A minibinder for a charged surface of RsmD

This site on the bacterial 16S rRNA (guanine(966)-N(2))-methyltransferase RsmD poses a problem of mixed chemistry. Methionines, phenylalanines and a valine lie among lysines, arginines and a few acids, so a binder has to cover nonpolar surface while leaving the charges with partners or access to water.

The target sequence is: MKILSGKFKNQTIFFSKKFKYRPTTSIVRKSLFDALNSLENKDFLDMYAGSGMIGFEASSRGADNVTFIEMNKQHMMQIRKSAESIDFNNFNFLVRDSLRFLRKCDKYDIIFADPPYGIGNLSLLVELACKKLNPGGIFILECSKNESLAGYYKSGKFGDTQLLYWKV

The starting binder, 67 residues in three helices, is: MEFLEFVLEEAKEYLASGRTVKEYKKMVYEVFQSALDYEEDSDKFGEILEEFKEVMELLNKFEKENQ

Co-folded model of the target and the binder:
């Protein structure tokens, strides 16, 4: 997979078909980052990072720091492998459960989450993530189009998935 | 794919790309350290440690065979 825009446009992010994660499509990535404008001076959190494609796109588009949260060690090894070819000094790689991390973490300017389907309480995820936003921060959730959640100010639908946006 | 097979395949790809097994071992160590620093359950901690030991033994053997 390739980064769509920014400093690292067209850099390859490693993706194994043997892993059972759901990659975010280029259409969804474009829509997400078009909605966020400039990421300069922003701390970005990529939760349930998978291949790390979203966090890498954020680094390319000018995020100041990018933190990857991924519980699967093999996925994290792939994220770190991809990062070795990217000239960016402010990646953080944490093998953590995402909800437990949210309960204790510092605040971020932008938080993205793409949890596995069936993970359970998405309303709790939204609540915890929004409490960890700096003022003016944005939480974005990629989820099934069938999820019914409240309080978002923006949404977009992409086949069977949707992006929902919260602002504090 | 089994975890040890994945790690060995990745180490071979590192060598093919002009990197070293030592560099790959350092990355693997840091991934396991991140997981261990997080884990509070003693049984799960022990399971992660055993997995780490198996992986590093595999990589040490591979490194010796390719020096």
């Amino acid at each position: 997979m390739k980064i769509l825009s920014g400093k690292f446009k067209n850099q390859t992010i490693f993706f194994s078909k043997k892993f059972k994660y759901r990659p975010t499509t280029s259409i969804v990535r474009k829509s997400l980052f078009d909605a966020l404008n400039s990421l300069e001076n922003k701390d970005f959190l990529d939760m349930y990072a998978g291949s790390g494609m979203i966090g890498f796109e954020a680094s390319s588009r000018g995020a100041d720091n990018v933190t990857f949260i991924e519980m699967n060690k093999q996925h994290m090894m792939q994220i770190r492998k991809s990062a070795e070819s990217i000239d960016f000094n402010n990646f953080n790689f944490l093998v953590r459960d995402s909800l437990r991390f949210l309960r204790k973490c510092d605040k971020y300017d932008i938080i993205f989450a793409d949890p596995p389907y069936g993970i359970g309480n998405l309303s709790l995820l939204v609540e915890l993530a929004c409490k960890k936003l700096n003022p003016g921060g944005i939480f974005i959730l990629e989820c099934s189009k069938n999820e019914s959640l409240a309080g978002y100010y923006k949404s977009g639908k992409f086949g069977d998935t949707q992006l929902l946006y919260w602002k504090v | 794919m089994e975890f040890l097979e994945f790690v060995l395949e990745e180490a071979k790809e590192y060598l093919a790309s002009g990197r070293t097994v030592k560099e790959y071992k350092k990355m693997v160590y840091e991934v396991f350290q991140s997981a261990l620093d997080y884990e509070e359950d003693s049984d799960k901690f022990g399971e992660i440690l055993e997995e780490f030991k198996e992986v590093m033994e595999l990589l040490n053997k591979f490194e010796k065979e390719n020096q």

Every structure and change in binding described here is predicted, not measured.

Binder helices 1 and 2 lie against the target helix carrying K73, M77, R80, K81 and E84. Helix 2 continues to target V95, R96 and R100, and helix 3 adds a salt bridge. Each mutant is made from, and compared with, the best design so far, the working design. Residues are the binder's unless marked as the target's.

M27L/F32Y gives a better predicted binder. Both helix 2 positions keep their packing, 27 against target M77 and R80 and 32 against target K73 and M77, and the leucine also reaches target K81. Meanwhile F6 loses target M77, and E10 its hydrogen bond to target Q78. A snugger helix 2 may outweigh those losses, though neither mutation can be credited alone. Both enter the working design.

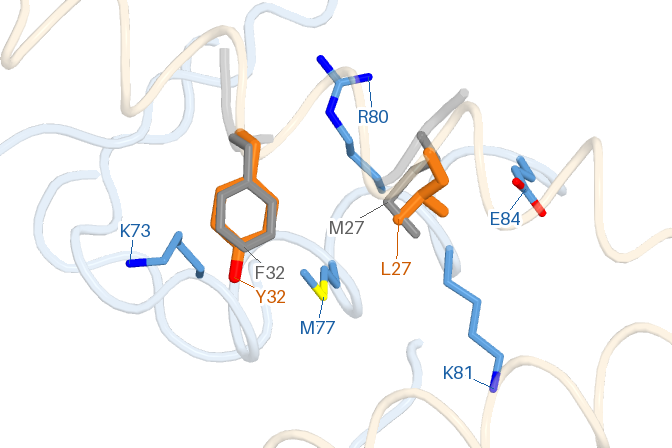
M27L/F32Y beside target K73, M77, R80 and K81, with old side chains gray, new ones orange and target residues blue. The close-ups each come from a single predicted structure, whose polar contacts are dashed; a bond that most other predictions lack is treated as absent in the text.

F3Q/Y38H is a poorer predicted binder. In the working design, F3 in helix 1 covers target Q74 and M77, while Y38 in helix 2 lies against target R96, D97 and R100, hydrogen bonding to the last two. The mutant sits differently, with Q3 grazing target K9 and H38 against target K154. It may have loosened both ends of the interface.

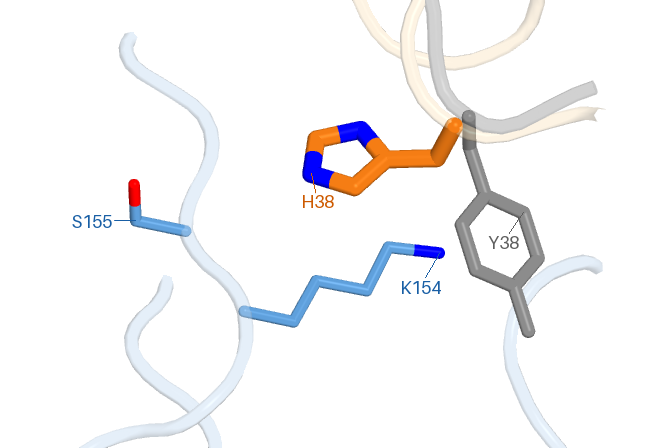
Y38H with target K154 and S155.

V28I/V31W/S34Q/E39W, all in helix 2, makes a much poorer predicted binder, with no reliable placement. The valines had packed around target M77, S34 had hydrogen bonded to target V95 and R96, and E39 had paired with target R100. Every replacement is larger, so crowding is a plausible cause.

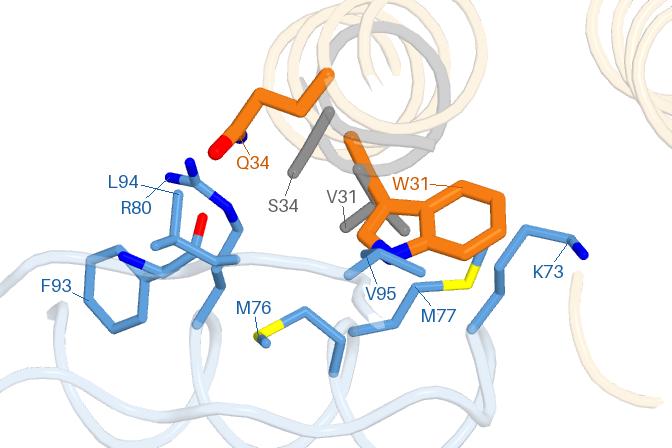
V31W/S34Q with target M76, M77 and V95.

With E10R/E30Q/Y32F/E39L, the result is a far poorer predicted binder whose position is uncertain. The three glutamates had formed salt bridges to target K81, R80 and R100 respectively, while Y32F just restores the starting residue. Removing three acids and adding an arginine probably suits this basic surface badly.

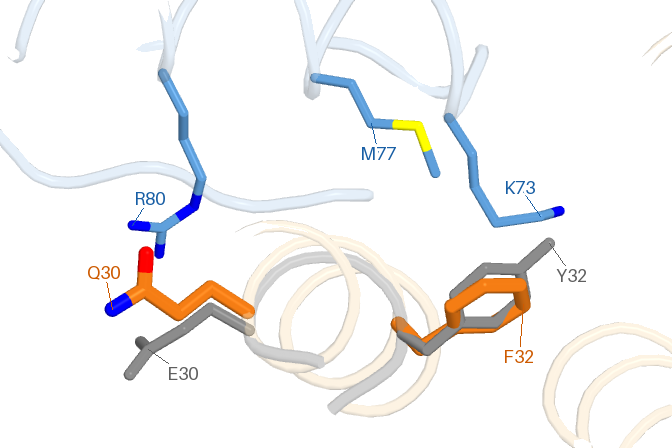
Y32F/E30Q with target K73, M77 and R80.

F3L/F6L/R19Y/E51R yields a much poorer predicted binder that finds no convincing fit. Leucines would offer less surface than the helix 1 rings around target Q74. The salt bridges from loop residue R19 to target E84 and from helix 3 residue E51 to target K73 also go, the latter perhaps turning into repulsion.

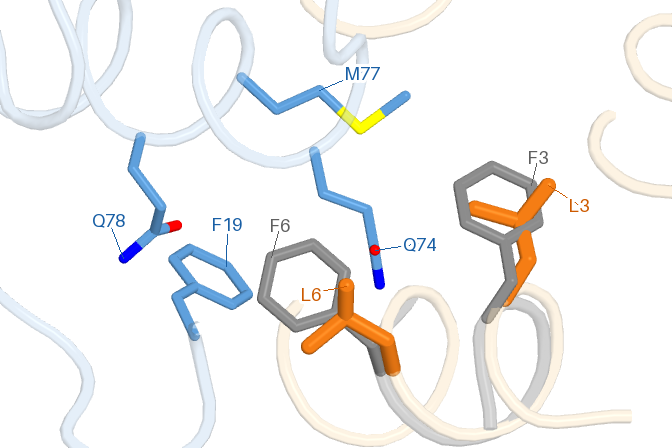
F6L/F3L with target F19, Q74, M77 and Q78.

Y14F/E30S is a far poorer predicted binder. It removes the helix 1 hydroxyl available to hydrogen bond with target E84, along with the salt bridge to target R80. The binder relocates, putting F14 on target T25 and S30 on target F158, which suggests that one or both polar links help fix its position.

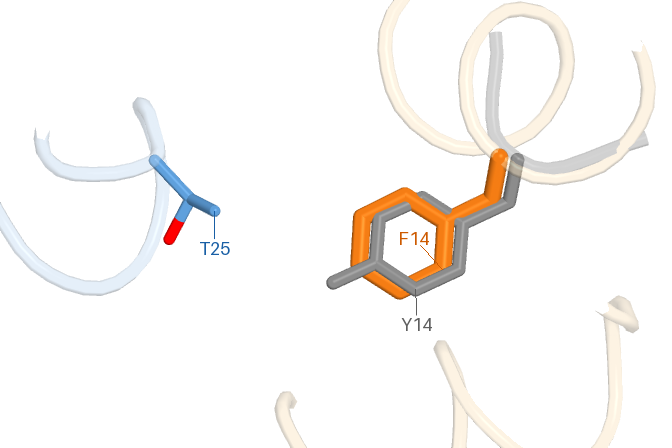
Y14F with target T25.

F6L/E10T/V31F/Y32Q produces a much poorer predicted binder, without a dependable pose. It gives up the ring against target F19, the acid paired with target K81 and the ring over target K73 and M77. Phenylalanine may also be too large for the space V31 fills among target K73, M76 and M77.

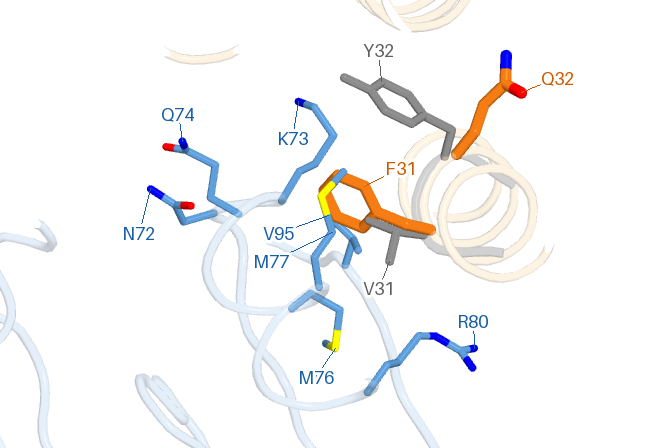
V31F/Y32Q with target K73, M76 and M77.

From F3L/E13S/R19Y/A35F comes a far poorer predicted binder that cannot be placed with confidence. A35 in helix 2 sits against target K73 and V95, where a phenyl ring may not fit. Shrinking F3 and losing the salt bridges to target K81 and E84 could matter as much.

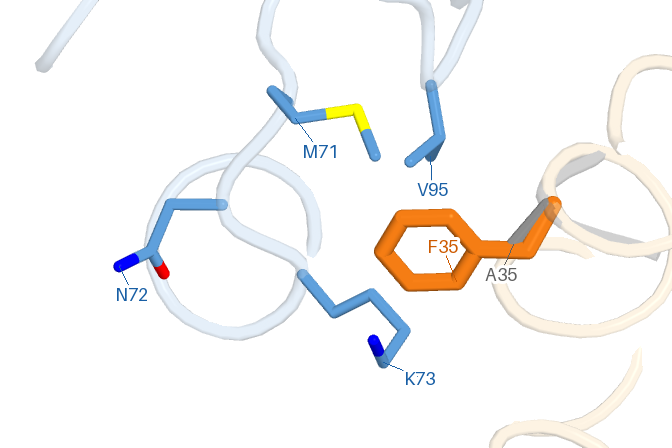
A35F with target M71, K73 and V95.

E13W/L15R/K22E/E30K is a better predicted binder. Position 13 in helix 1 trades its salt bridge to target K81 for packing on that lysine and on target F14, a reasonable job for a broad indole ring. Positions 15 and 22 make no lasting target contact before or after. K30 still lies against target R80, but like charges replace a salt bridge, which hardly explains a gain. The tryptophan is the likeliest contributor, though it is not tested alone. All four mutations join the working design.

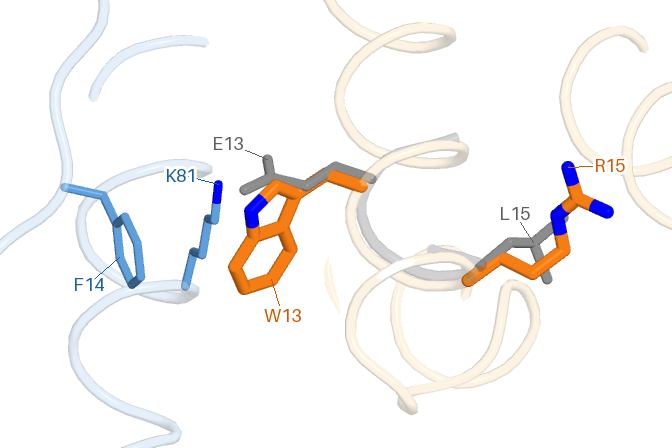
E13W/L15R with target F14 and K81.

R19Y/Y24R gives a much poorer predicted binder with no settled pose. In the working design, R19 pairs with target E84 and now also hydrogen bonds to target S85, and tyrosine cannot supply its charge. Y24 in helix 2 only brushes target M77, so any cost there may lie in the binder's own packing.

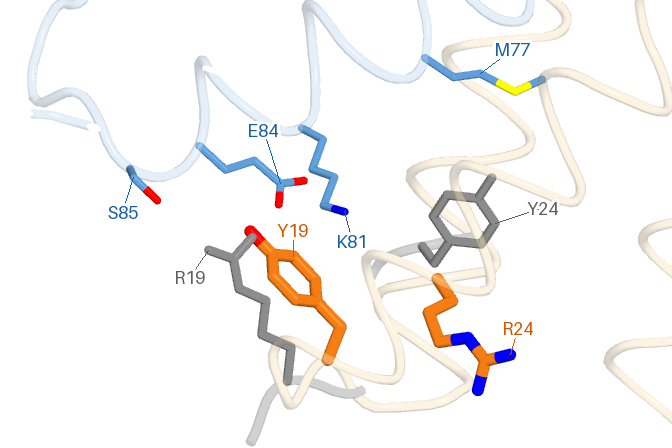
R19Y/Y24R with target M77, E84 and S85.

F3S/V31Y/S34M/E51W comes out as a far poorer predicted binder, its placement unresolved. Serine cannot cover target Q74 and M77 as F3 does, methionine lacks the S34 hydroxyl beside target V95 and R96, and tryptophan cannot form the salt bridge to target K73. Extra bulk at 31 may compound these losses.

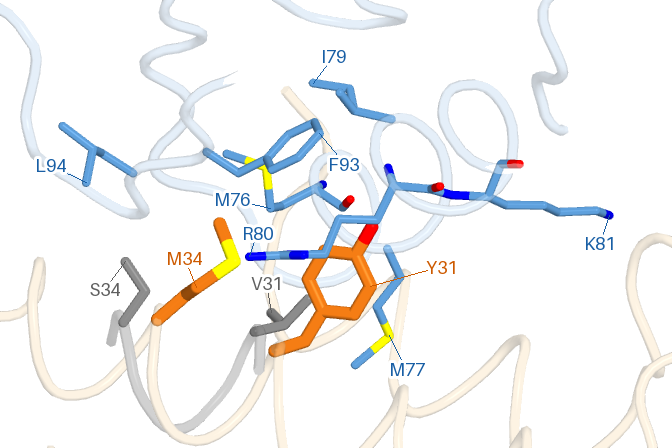
V31Y/S34M with target M76, M77, F93 and L94.

R19N/Y38K makes a much poorer predicted binder and leaves no trustworthy pose. Asparagine forfeits the charge pairing with target E84. Y38, which by now also touches target M71, gives way to a positive side chain that target R96 and R100 would be expected to repel.

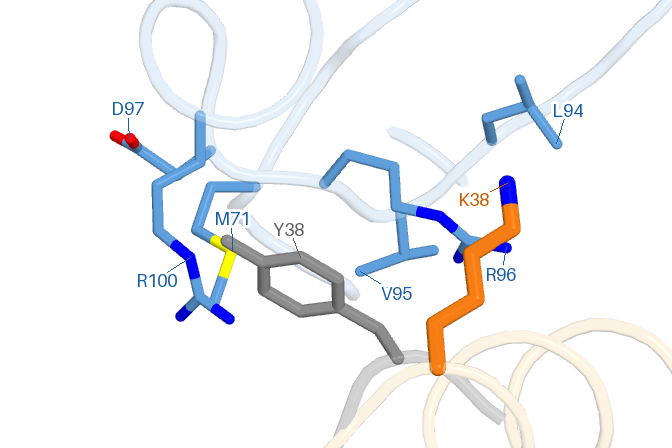
Y38K with target M71, R96, D97 and R100.

With F6N/R19L/K30M/E39V, the design becomes a far poorer predicted binder of uncertain orientation. K30 faces a like charge in target R80, and E39 now only skims target M71, so neither looks costly to replace. Suspicion falls more on losing the F6 ring against target F19, Q74 and Q78, and the R19 links to target E84 and S85.

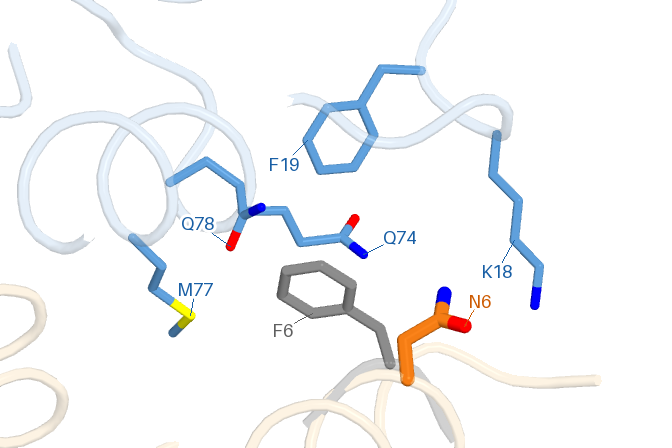
F6N with target F19, Q74 and Q78.

E10D/R19N/V31Y/Y38Q is a much poorer predicted binder. These positions leave their partners, including target K81, E84, M77 and R96, as the binder moves. D10 hydrogen bonds to target S26, Y31 lies against target I27, S31 and F158, Q38 reaches the backbone of target S155, and N19 has no steady partner. The new contacts apparently do not make up for the old.

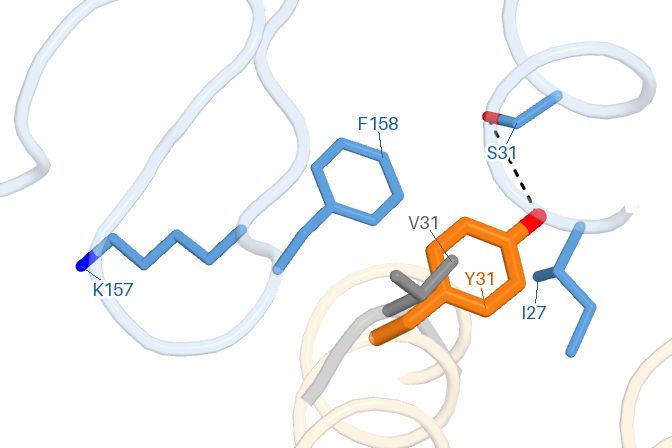
V31Y with target I27, S31, K157 and F158.

F6Y/L27F/Y38E/E39D results in a far poorer predicted binder with no clear docking position. An acid at 38 might seem suited to target R96 and R100, but it sacrifices the ring that lies against them. The added hydroxyl near target F19 and the larger side chain over target M77 may also fit badly.

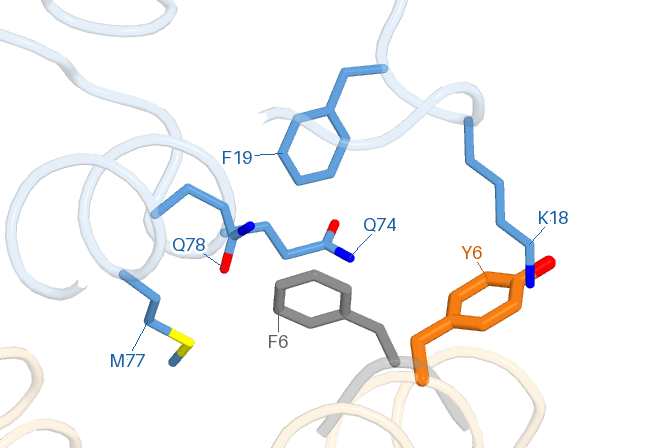
F6Y with target F19, Q74 and Q78.

Y14E/E51W yields a much poorer predicted binder, and no reliable complex emerges. Y14 rests on target K81 and E84 and hydrogen bonds to the latter, whereas glutamate would probably repel that acid. E51W simultaneously removes the salt bridge from helix 3 to target K73.

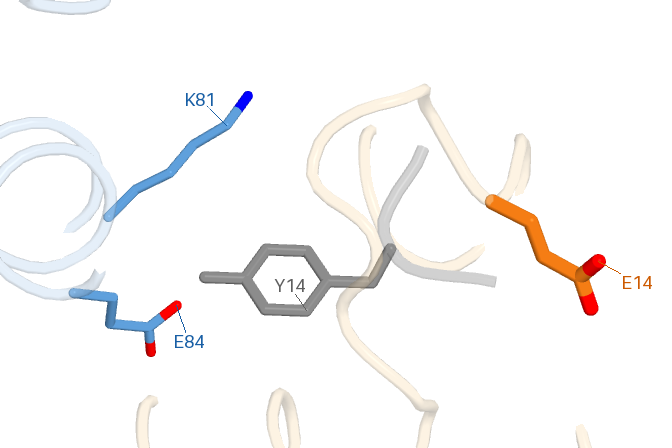
Y14E with target K81 and E84.

E5D/K30Q/V31T/Y38M is a far poorer predicted binder. The binder shifts, taking position 30 from target R80 to the backbone of target G159, T31 to target I27 and F158, and M38 to target K154. Position 5 in helix 1 loses only a glancing contact with target K18. A polar group at 31 and the loss of the Y38 ring and hydroxyl are more plausible causes.

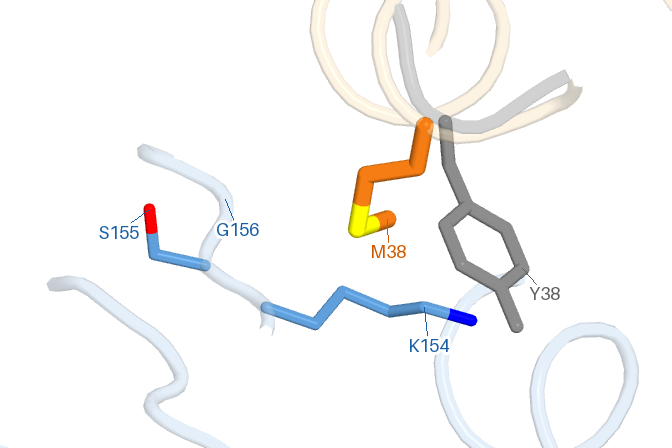
Y38M with target K154, S155 and G156.

F6L/E10M/Y14W/L27V gives a much poorer predicted binder with no well-defined pose. Side chains shrink beside target F19 and M77, while the acid facing target K81 and the hydroxyl facing target E84 disappear. Nonpolar character alone seems a weak substitute for matching shape and polar partners.

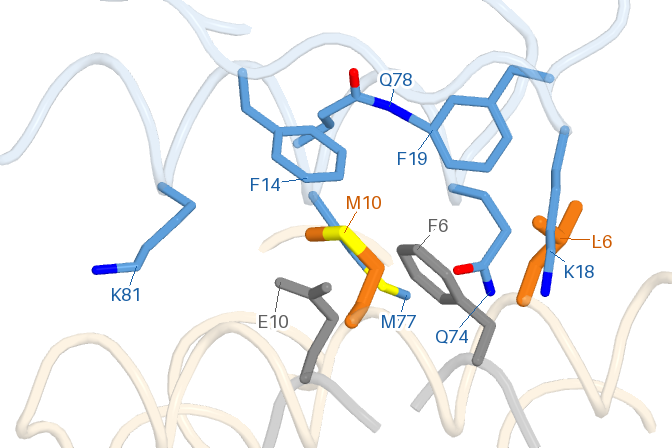
F6L/E10M with target F19, Q74, Q78 and K81.

The best design overall carries E13W/L15R/K22E/M27L/E30K/F32Y. It is a far better predicted binder than the start, and its interface is modelled with confidence.

Its sequence is: MEFLEFVLEEAKWYRASGRTVEEYKKLVYKVYQSALDYEEDSDKFGEILEEFKEVMELLNKFEKENQ

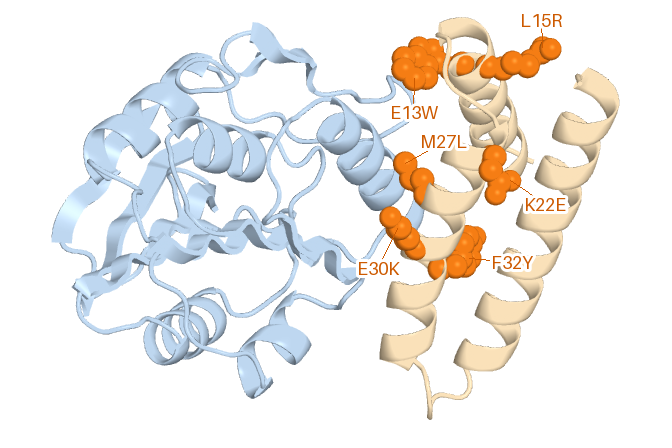
The whole final complex, with the target pale blue, the binder pale orange and side chains that differ from the start as orange spheres.

For this target, the predictions favor compact side chains at the centre and aromatic ones around them. L27, V28 and V31 cover target M77, while the small S34 and A35 meet target V95, with serine supplying hydrogen bonds. F3, F6, W13, Y14 and Y32 spread over the target helix and neighbouring target F14 and F19, and Y38 combines packing with hydrogen bonds among target R96, D97 and R100. At the rim, E9, E10, R19 and E51 pair with target K18, K81, E84 and K73 respectively.

The predictions disfavor bulky residues at 31, 34 and 35, loss of the rings at 3, 6 and 38, and replacement of E10, Y14, R19 or E51, although every such change was tried alongside others. Some salt bridges are dispensable, since the best predicted binder gives up those at 13 and 30 while keeping its central packing and extending its aromatic cover to target F14.